# Mutating a minibinder against a DUF882 domain-containing protein

The starting design is a 71-residue minibinder with three helices, each of which touches its target, a DUF882 domain-containing protein. Nothing here is measured in a lab: both the structures and the effect of each mutation are computed predictions.

Target sequence: MSLEAYSILKNGNEKLSEHFKVREFYCRDGSDPVFIDTALVEVLEKIRTHFGKPVTITSGFRTASWNAKQKNAAKFSQHLYGKAADIQVQGISVEQVYAYADKLLGNVGGCGIYPPGLGRANGWVHVDVRKAKSRWKG

Starting design: QFKKESKKSVKKFLKIFKKIKPDKPDEELLPYALELYSRQVRDGRFDFENIDEEELIKLAKELEEEVKREQ

The predicted pose of the binder on its target:
Amino acid sequence: MSLEAYSILKNGNEKLSEHFKVREFYCRDGSDPVFIDTALVEVLEKIRTHFGKPVTITSGFRTASWNAKQKNAAKFSQHLYGKAADIQVQGISVEQVYAYADKLLGNVGGCGIYPPGLGRANGWVHVDVRKAKSRWKG
Amino acid sequence: QFKKESKKSVKKFLKIFKKIKPDKPDEELLPYALELYSRQVRDGRFDFENIDEEELIKLAKELEEEVKREQ
Repeated sequence: MSLEAYSILKNGNEKLSEHFKVREFYCRDGSDPVFIDTALVEVLEKIRTHFGKPVTITSGFRTASWNAKQKNAAKFSQHLYGKAADIQVQGISVEQVYAYADKLLGNVGGCGIYPPGLGRANGWVHVDVRKAKSRWKG
Repeated sequence: QFKKESKKSVKKFLKIFKKIKPDKPDEELLPYALELYSRQVRDGRFDFENIDEEELIKLAKELEEEVKREQ
């Protein structure tokens, strides 16, 4: 377990890794601190290095109240534990991102593909570091 | 220091939620403890060892009700 609390206000520009900073994992409700499991950052770094393109985190940590406001969010979403990120990789299709993330996680972790359409302007891939394997299409 | 202090405070808040819902596993209560902590920081409360337990229980119940309304 590598869950850590980070201050957006004090340390938002602090690097968690070569390509990822604390503020990128912020909860969209503006709460501070943000909680981040460092195992998630390690997975995201591998994705970033593999594609060689910027990774945008569209949703990272979520407070319980923020998660409850999200349509169709799981009651115990891995975002609540700082273990999940919804991502887009610049210039790379969600299908390619999902395929690599699925391979990378192997028999652990959650990975979901959310293609563009169905009310989504852009697609994304959900990645999380749960112990059990979970794969889905949104 | 911030990380150590937050972990101690979150554990304290987790215990408060365990008193309210003793049958729920810690994993289910943890997101609420994290959010209660964040709200106290937002409100300028940094001396969590001196917060009255009865007040914490009240705040914890208010947070649970708020989340329930949004689901």

The binder's helix 2 supplies most of the interface. Its early residues lie against target Phe76, Leu80 and Tyr81, its Leu34 meets target Phe35 and Phe61, and its Glu35 hydrogen-bonds to target Ala64 and Ser65. Helix 1 rests on the target strand running from Glu4 to Ser7, while the end of helix 3 leans on the target helix bearing Ala64, Ser65, Ala68 and Lys69. All mutations are in the binder, and each is made on the running best.

## 1. Glu66Gln

The Glu66Gln variant shows essentially unchanged predicted binding. Binder Glu66, in helix 3, only grazes target Ser65, and glutamine does the same. The mutation removes a negative charge while keeping the size of the side chain, so this charge seems to matter little at the rim of the interface. The starting design remains the running best.

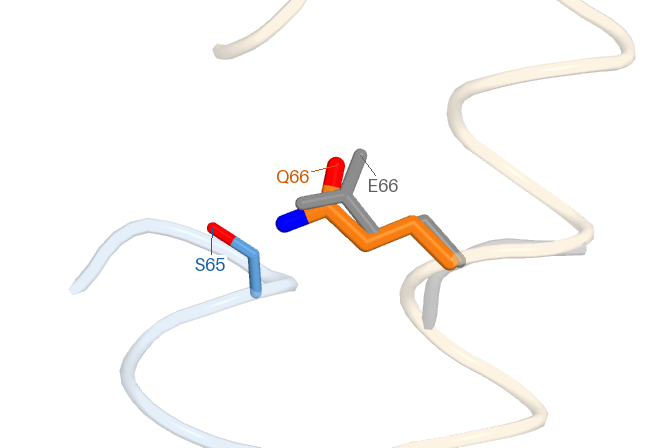
Glu66Gln beside target Ser65, with the old side chain in gray, the new one in orange and the target in blue. The close-ups each come from a single predicted structure, whose polar contacts are dashed; the description keeps to bonds found in a majority of the models.

## 2. Lys3Arg

Variant Lys3Arg is predicted to preserve affinity. In helix 1, binder Lys3 lies against target Glu4 and Tyr6; arginine keeps the Glu4 contact and trades Tyr6 for Ala5. Both side chains are long and positively charged, which plausibly makes them interchangeable beside an acidic residue. The mutation is not carried forward.

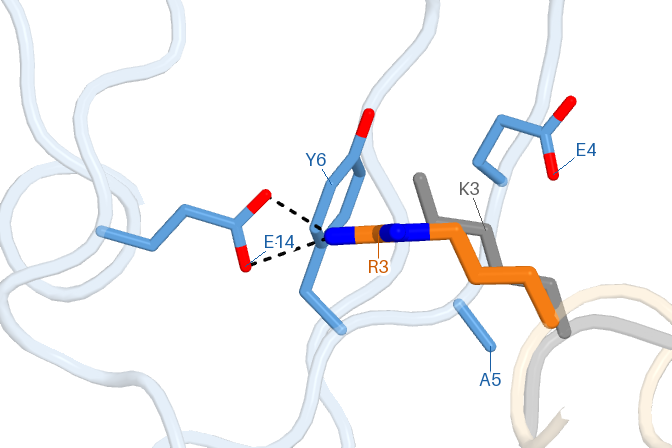
Lys3Arg with target Glu4, Ala5, Tyr6 and Glu14.

## 3. Lys3Leu

If Lys3Leu is introduced, the prediction is for little change in binding. Leucine gives up the lysine's contact with target Glu4, keeps Tyr6, and adds Ala5, Ser7 and Pro33. Meanwhile the neighboring binder Phe2 loses target Ala5. The leucine may be largely sharing a surface that Phe2 already covers, which would explain why its wider reach brings no gain. Lys3 stays.

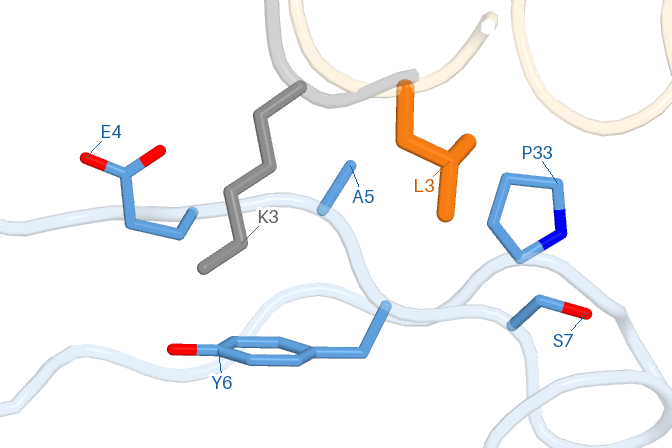
Lys3Leu with target Glu4, Ala5, Tyr6, Ser7 and Pro33.

## 4. Tyr37Phe

The call for Tyr37Phe is that predicted binding is up. Binder Tyr37, in helix 2, rests on target Pro33. Phenylalanine holds that contact and also reaches target Phe35. Elsewhere, binder Ser38 settles against target Pro33, and the salt bridge between binder Lys7 and target Glu4 is lost.

The mutation removes only the ring's hydroxyl. A likely reading is that a wholly nonpolar ring better suits a patch of proline and phenylalanine side chains, which offer a hydroxyl no good hydrogen-bond partner. Tyr37Phe is carried forward as the new running best.

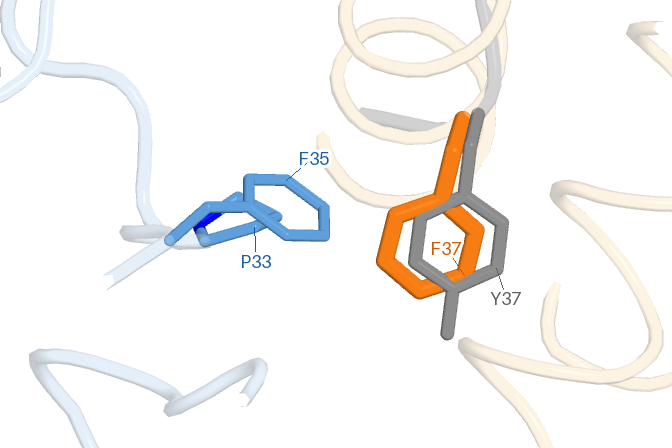
Tyr37Phe with target Pro33 and Phe35.

## 5. Glu27Ser

For Glu27Ser, computed target affinity is similar to that of the running best. Binder Glu27, at the start of helix 2, hydrogen-bonds to target Tyr81 through its backbone, and serine keeps that bond. Because the main chain makes the interaction, it is reasonable that a shorter, neutral side chain serves about as well. The mutation is not kept.

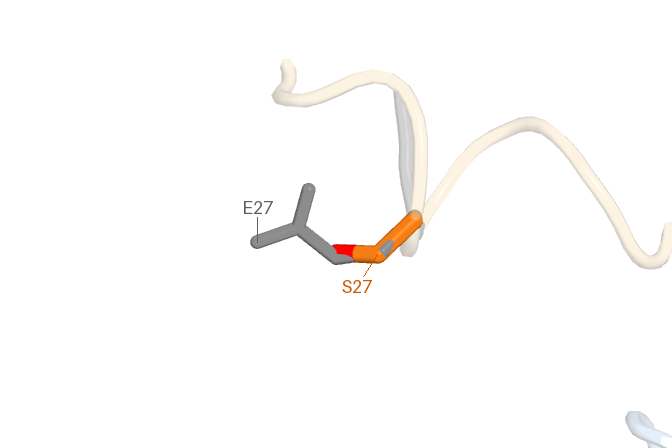
Glu27Ser, with no target residue close enough to be drawn.

## 6. Leu30Tyr

The Leu30Tyr variant shows poorer predicted binding. Binder Leu30, in helix 2, sits against target Tyr81. Tyrosine retains that contact and extends to target Leu3, but farther along the helix, binder Ser38 and Val41 both come away from target Pro33. Although the contact between binder Leu34 and target Phe61, seen in the starting design, shows up again, the bulkier ring may be shifting how the whole helix sits. Leu30 stays.

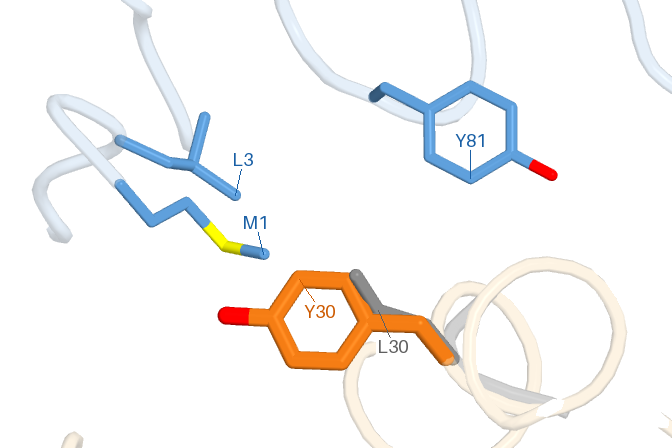
Leu30Tyr with target Met1, Leu3 and Tyr81.

## 7. Arg39Pro

Variant Arg39Pro is predicted to lower affinity sharply. Binder Arg39 makes only glancing contact with target Ser65, and the proline variant cannot be placed on the target with confidence, so there are no new contacts to compare. Proline lacks the backbone NH that helical hydrogen bonding needs. It probably distorts helix 2, the main binding element, and the mutation is discarded.

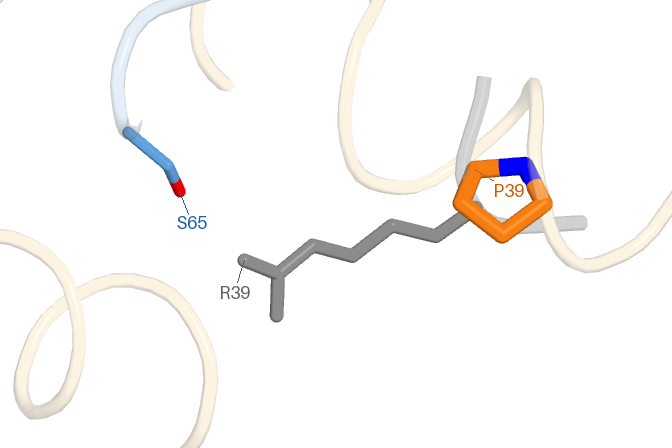
Arg39Pro with target Ser65.

## 8. Leu30His

If Leu30His is introduced, binding is expected to be impaired. Where the leucine rests against target Tyr81, histidine only brushes that residue and target Leu3. Salt bridges appear from binder Lys3 to target Glu14 and from binder Lys7 to target Glu4, but they do not make up the difference. Taken with Leu30Tyr, this suggests that the site prefers an aliphatic side chain to a flat ring bearing polar atoms. The running best keeps its leucine.

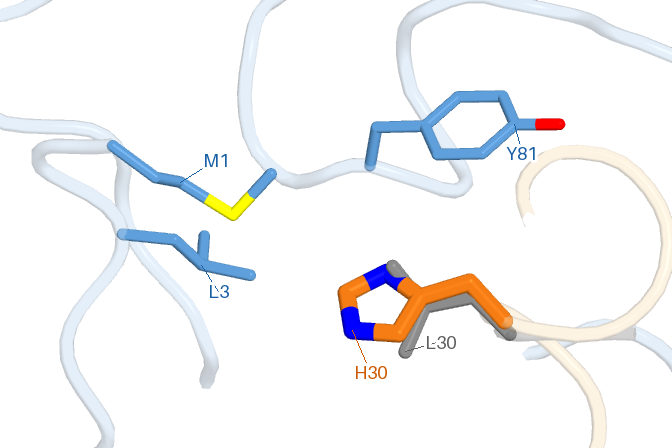
Leu30His with target Met1, Leu3 and Tyr81.

## 9. Val67Phe

The call for Val67Phe is that modelled binding is down. Binder Val67, in helix 3, touches target Ala64 and Ser65, as does the phenylalanine. The changes come nearby: binder Glu70 loses target Ala68, and binder Glu35 loses target Thr63 while also moving away from the like-charged target Asp29. The large ring may crowd a spot that valine fits, displacing its neighbors. Val67 is retained.

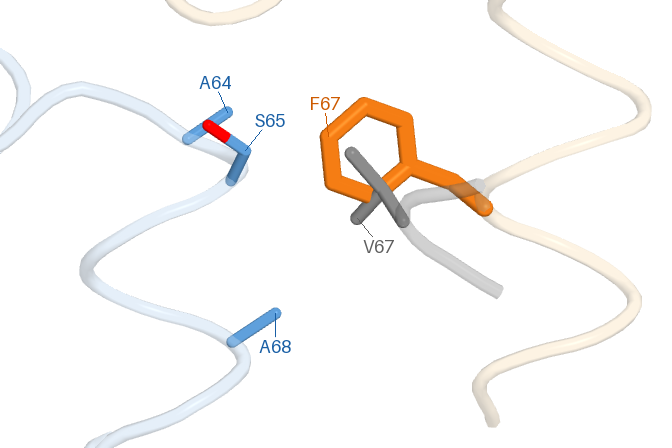
Val67Phe with target Ala64, Ser65 and Ala68.

## 10. Glu70Asp

For Glu70Asp, predicted affinity is about level with the running best. Binder Glu70, at the end of helix 3, lies against target Ala68 and Lys69, and aspartate reaches both. The negative charge stays near the target lysine, and shortening the side chain by one methylene appears to be tolerated. The mutation is not carried forward.

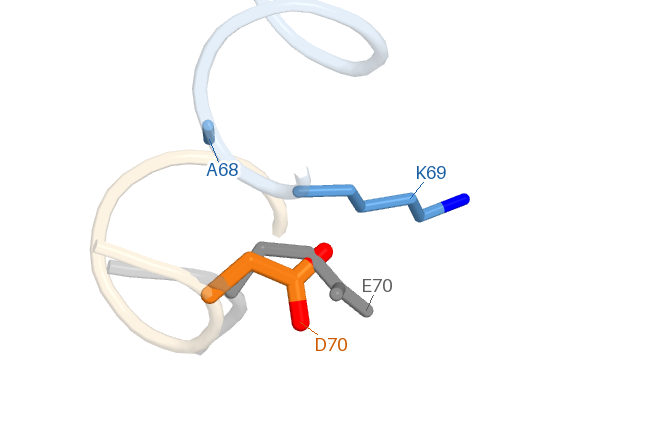
Glu70Asp with target Ala68 and Lys69.

## 11. Glu35Thr

The Glu35Thr variant shows far poorer predicted binding. Binder Glu35, in the middle of helix 2, nestles against target Thr63 and Ser65. It hydrogen-bonds to the backbone of target Ala64 and Ser65 and to the Ser65 side chain. Threonine touches Thr63 and Ala64 and keeps the Ala64 backbone bond, but loses every interaction with Ser65. Binder Ser38 also leaves target Pro33, and added packing by binder Lys3 and Leu34 does not compensate.

A carboxylate is well suited to the exposed backbone NH groups at the start of a helix, and threonine is probably too short to replace that network. Even removing the like-charge pairing with target Asp29 does not offset the loss. Glu35 stays.

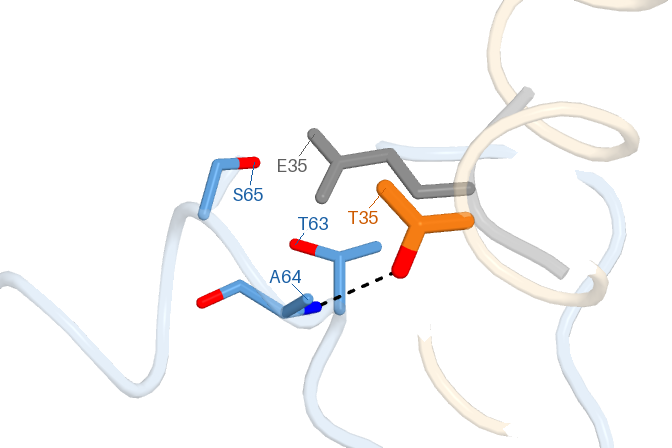
Glu35Thr with target Thr63, Ala64 and Ser65.

## 12. Glu35Ser

Variant Glu35Ser is predicted to lower affinity greatly. Serine keeps the contact with target Thr63 and the bond to the Ala64 backbone, but it too loses the packing and hydrogen bonds with target Ser65. Serine is unbranched, and binder Ser38 keeps its contact this time, so the shared cause seems to be the loss of glutamate's reach and carboxylate. The running best is unchanged.

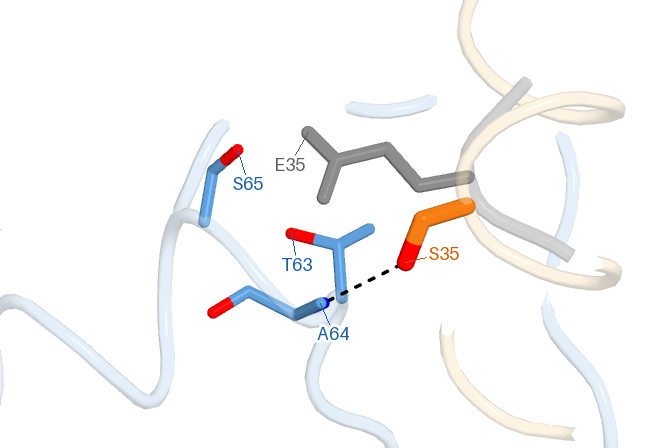
Glu35Ser with target Thr63, Ala64 and Ser65.

## 13. Ser6Ile

If Ser6Ile is introduced, the computed verdict is impaired binding. Binder Ser6, in helix 1, scarcely reaches target Ala5, whereas isoleucine presses against both Ala5 and Pro33. Binder Phe2, however, loses target Ala5 and Tyr6 and picks up target Lys10. In helix 2, binder Leu30 leaves target Tyr81 while binder Tyr32 gains target Ala64. The added bulk appears to reseat the binder, making new contacts at the expense of established ones. The mutation is dropped.

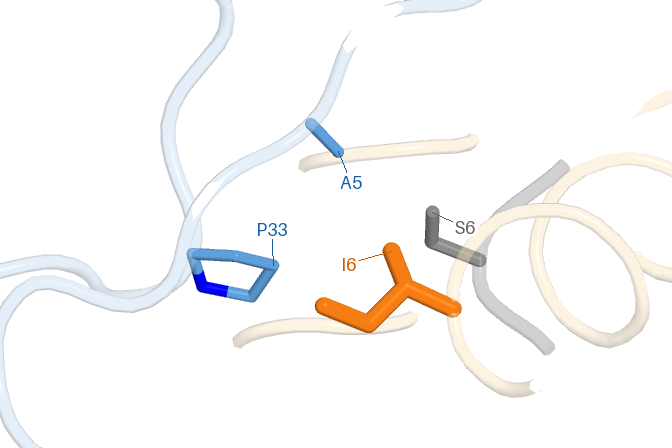
Ser6Ile with target Ala5 and Pro33.

## 14. Glu28Pro

The call for Glu28Pro is that predicted binding is down by a large margin. Binder Glu28, early in helix 2, lies against target Phe76, and so does proline. Binder Asp26 gains a hydrogen bond to target Gln78 and contact with target Tyr81. In helix 1, binder Phe2 loses target Ala5, and binder Lys3 exchanges target Tyr6 for a salt bridge with target Glu14.

These contacts do not readily explain so large a drop. Proline's rigid backbone may alter the start of helix 2 and, with it, the placement of helix 1. Glu28 is retained.

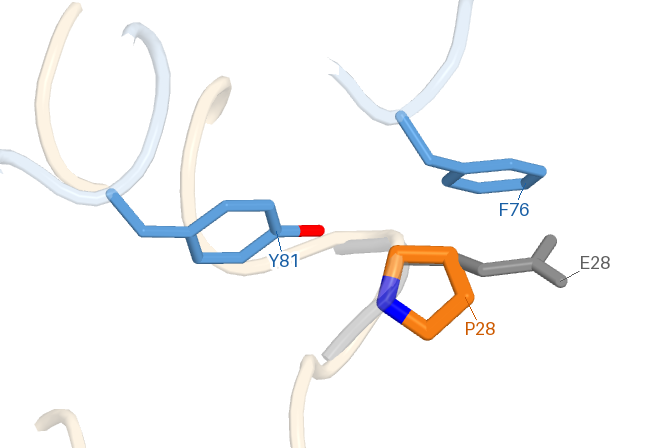
Glu28Pro with target Phe76 and Tyr81.

## 15. Phe46Lys

For Phe46Lys, predicted target affinity is higher than that of the running best. Binder position 46 lies in the loop between helices 2 and 3, and neither side chain makes lasting contact with the target. The only interface change is that binder Phe37 loses target Phe35, so the contacts do not account for the gain. Replacing a hydrophobic ring with a charged, flexible side chain might favor the binder's own fold, but that is conjecture. Phe46Lys joins Tyr37Phe in the running best.

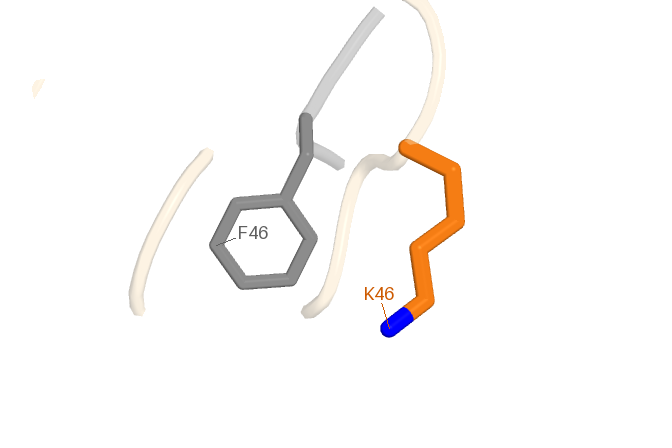
Phe46Lys, with no target residue near enough to be drawn.

## 16. Lys58Arg

The Lys58Arg variant shows about the same predicted binding. Binder Lys58, in helix 3, has no consistent contact with the target, and arginine acquires none. Little effect is to be expected from exchanging one positive side chain for another outside the interface. The mutation is not kept.

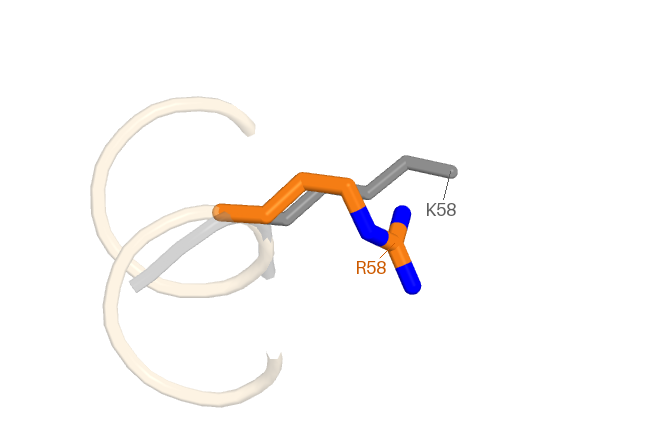
Lys58Arg, with no target residue close enough to appear.

## The best design and what the target wants

The best design overall is Tyr37Phe/Phe46Lys. It is predicted to bind far better than the start, and its interface is modelled with confidence.

Final design: QFKKESKKSVKKFLKIFKKIKPDKPDEELLPYALELFSRQVRDGRKDFENIDEEELIKLAKELEEEVKREQ

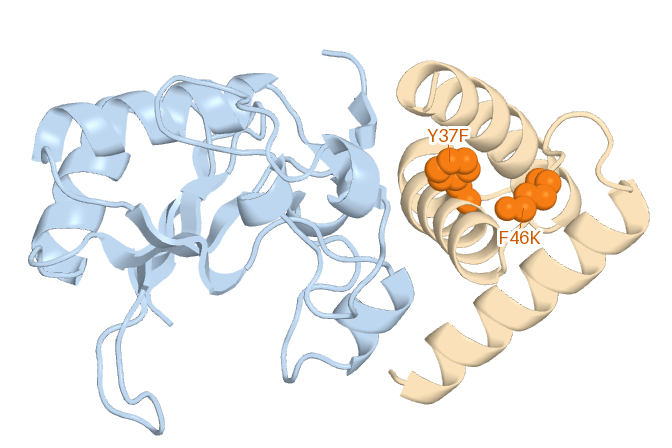
The final complex, with the target in pale blue, the binder in pale orange and the side chains of Tyr37Phe/Phe46Lys as orange spheres.

The predictions favor an intact helix 2 anchored by binder Glu35, whose long acidic side chain hydrogen-bonds to target Ala64 and Ser65. Around it they favor nonpolar packing: leucine at binder position 30 against target Tyr81, and phenylalanine rather than tyrosine at 37 against target Pro33. On helix 3, compact Val67 is preferred to phenylalanine, and on helix 1, small Ser6 is preferred to isoleucine. Away from the interface, lysine is favored over phenylalanine at loop position 46.

Other binder residues contribute to the modelled interface but are untested by mutation. Phe2 covers target Ala5 to Ser7 and Pro33, Pro31 meets target Leu80 and Tyr81, Leu34 meets target Phe35 and Phe61, and Ser38 and Val41 lie against target Pro33. Binder positions 3, 27, 58, 66 and 70 tolerate the substitutions tried.

The predictions most strongly disfavor short hydroxyl side chains at binder position 35 and proline at 28 or 39. They also disfavor polar rings at 30 and extra bulk at 6 or 67, where a larger side chain keeps or adds contacts of its own while other residues lose theirs.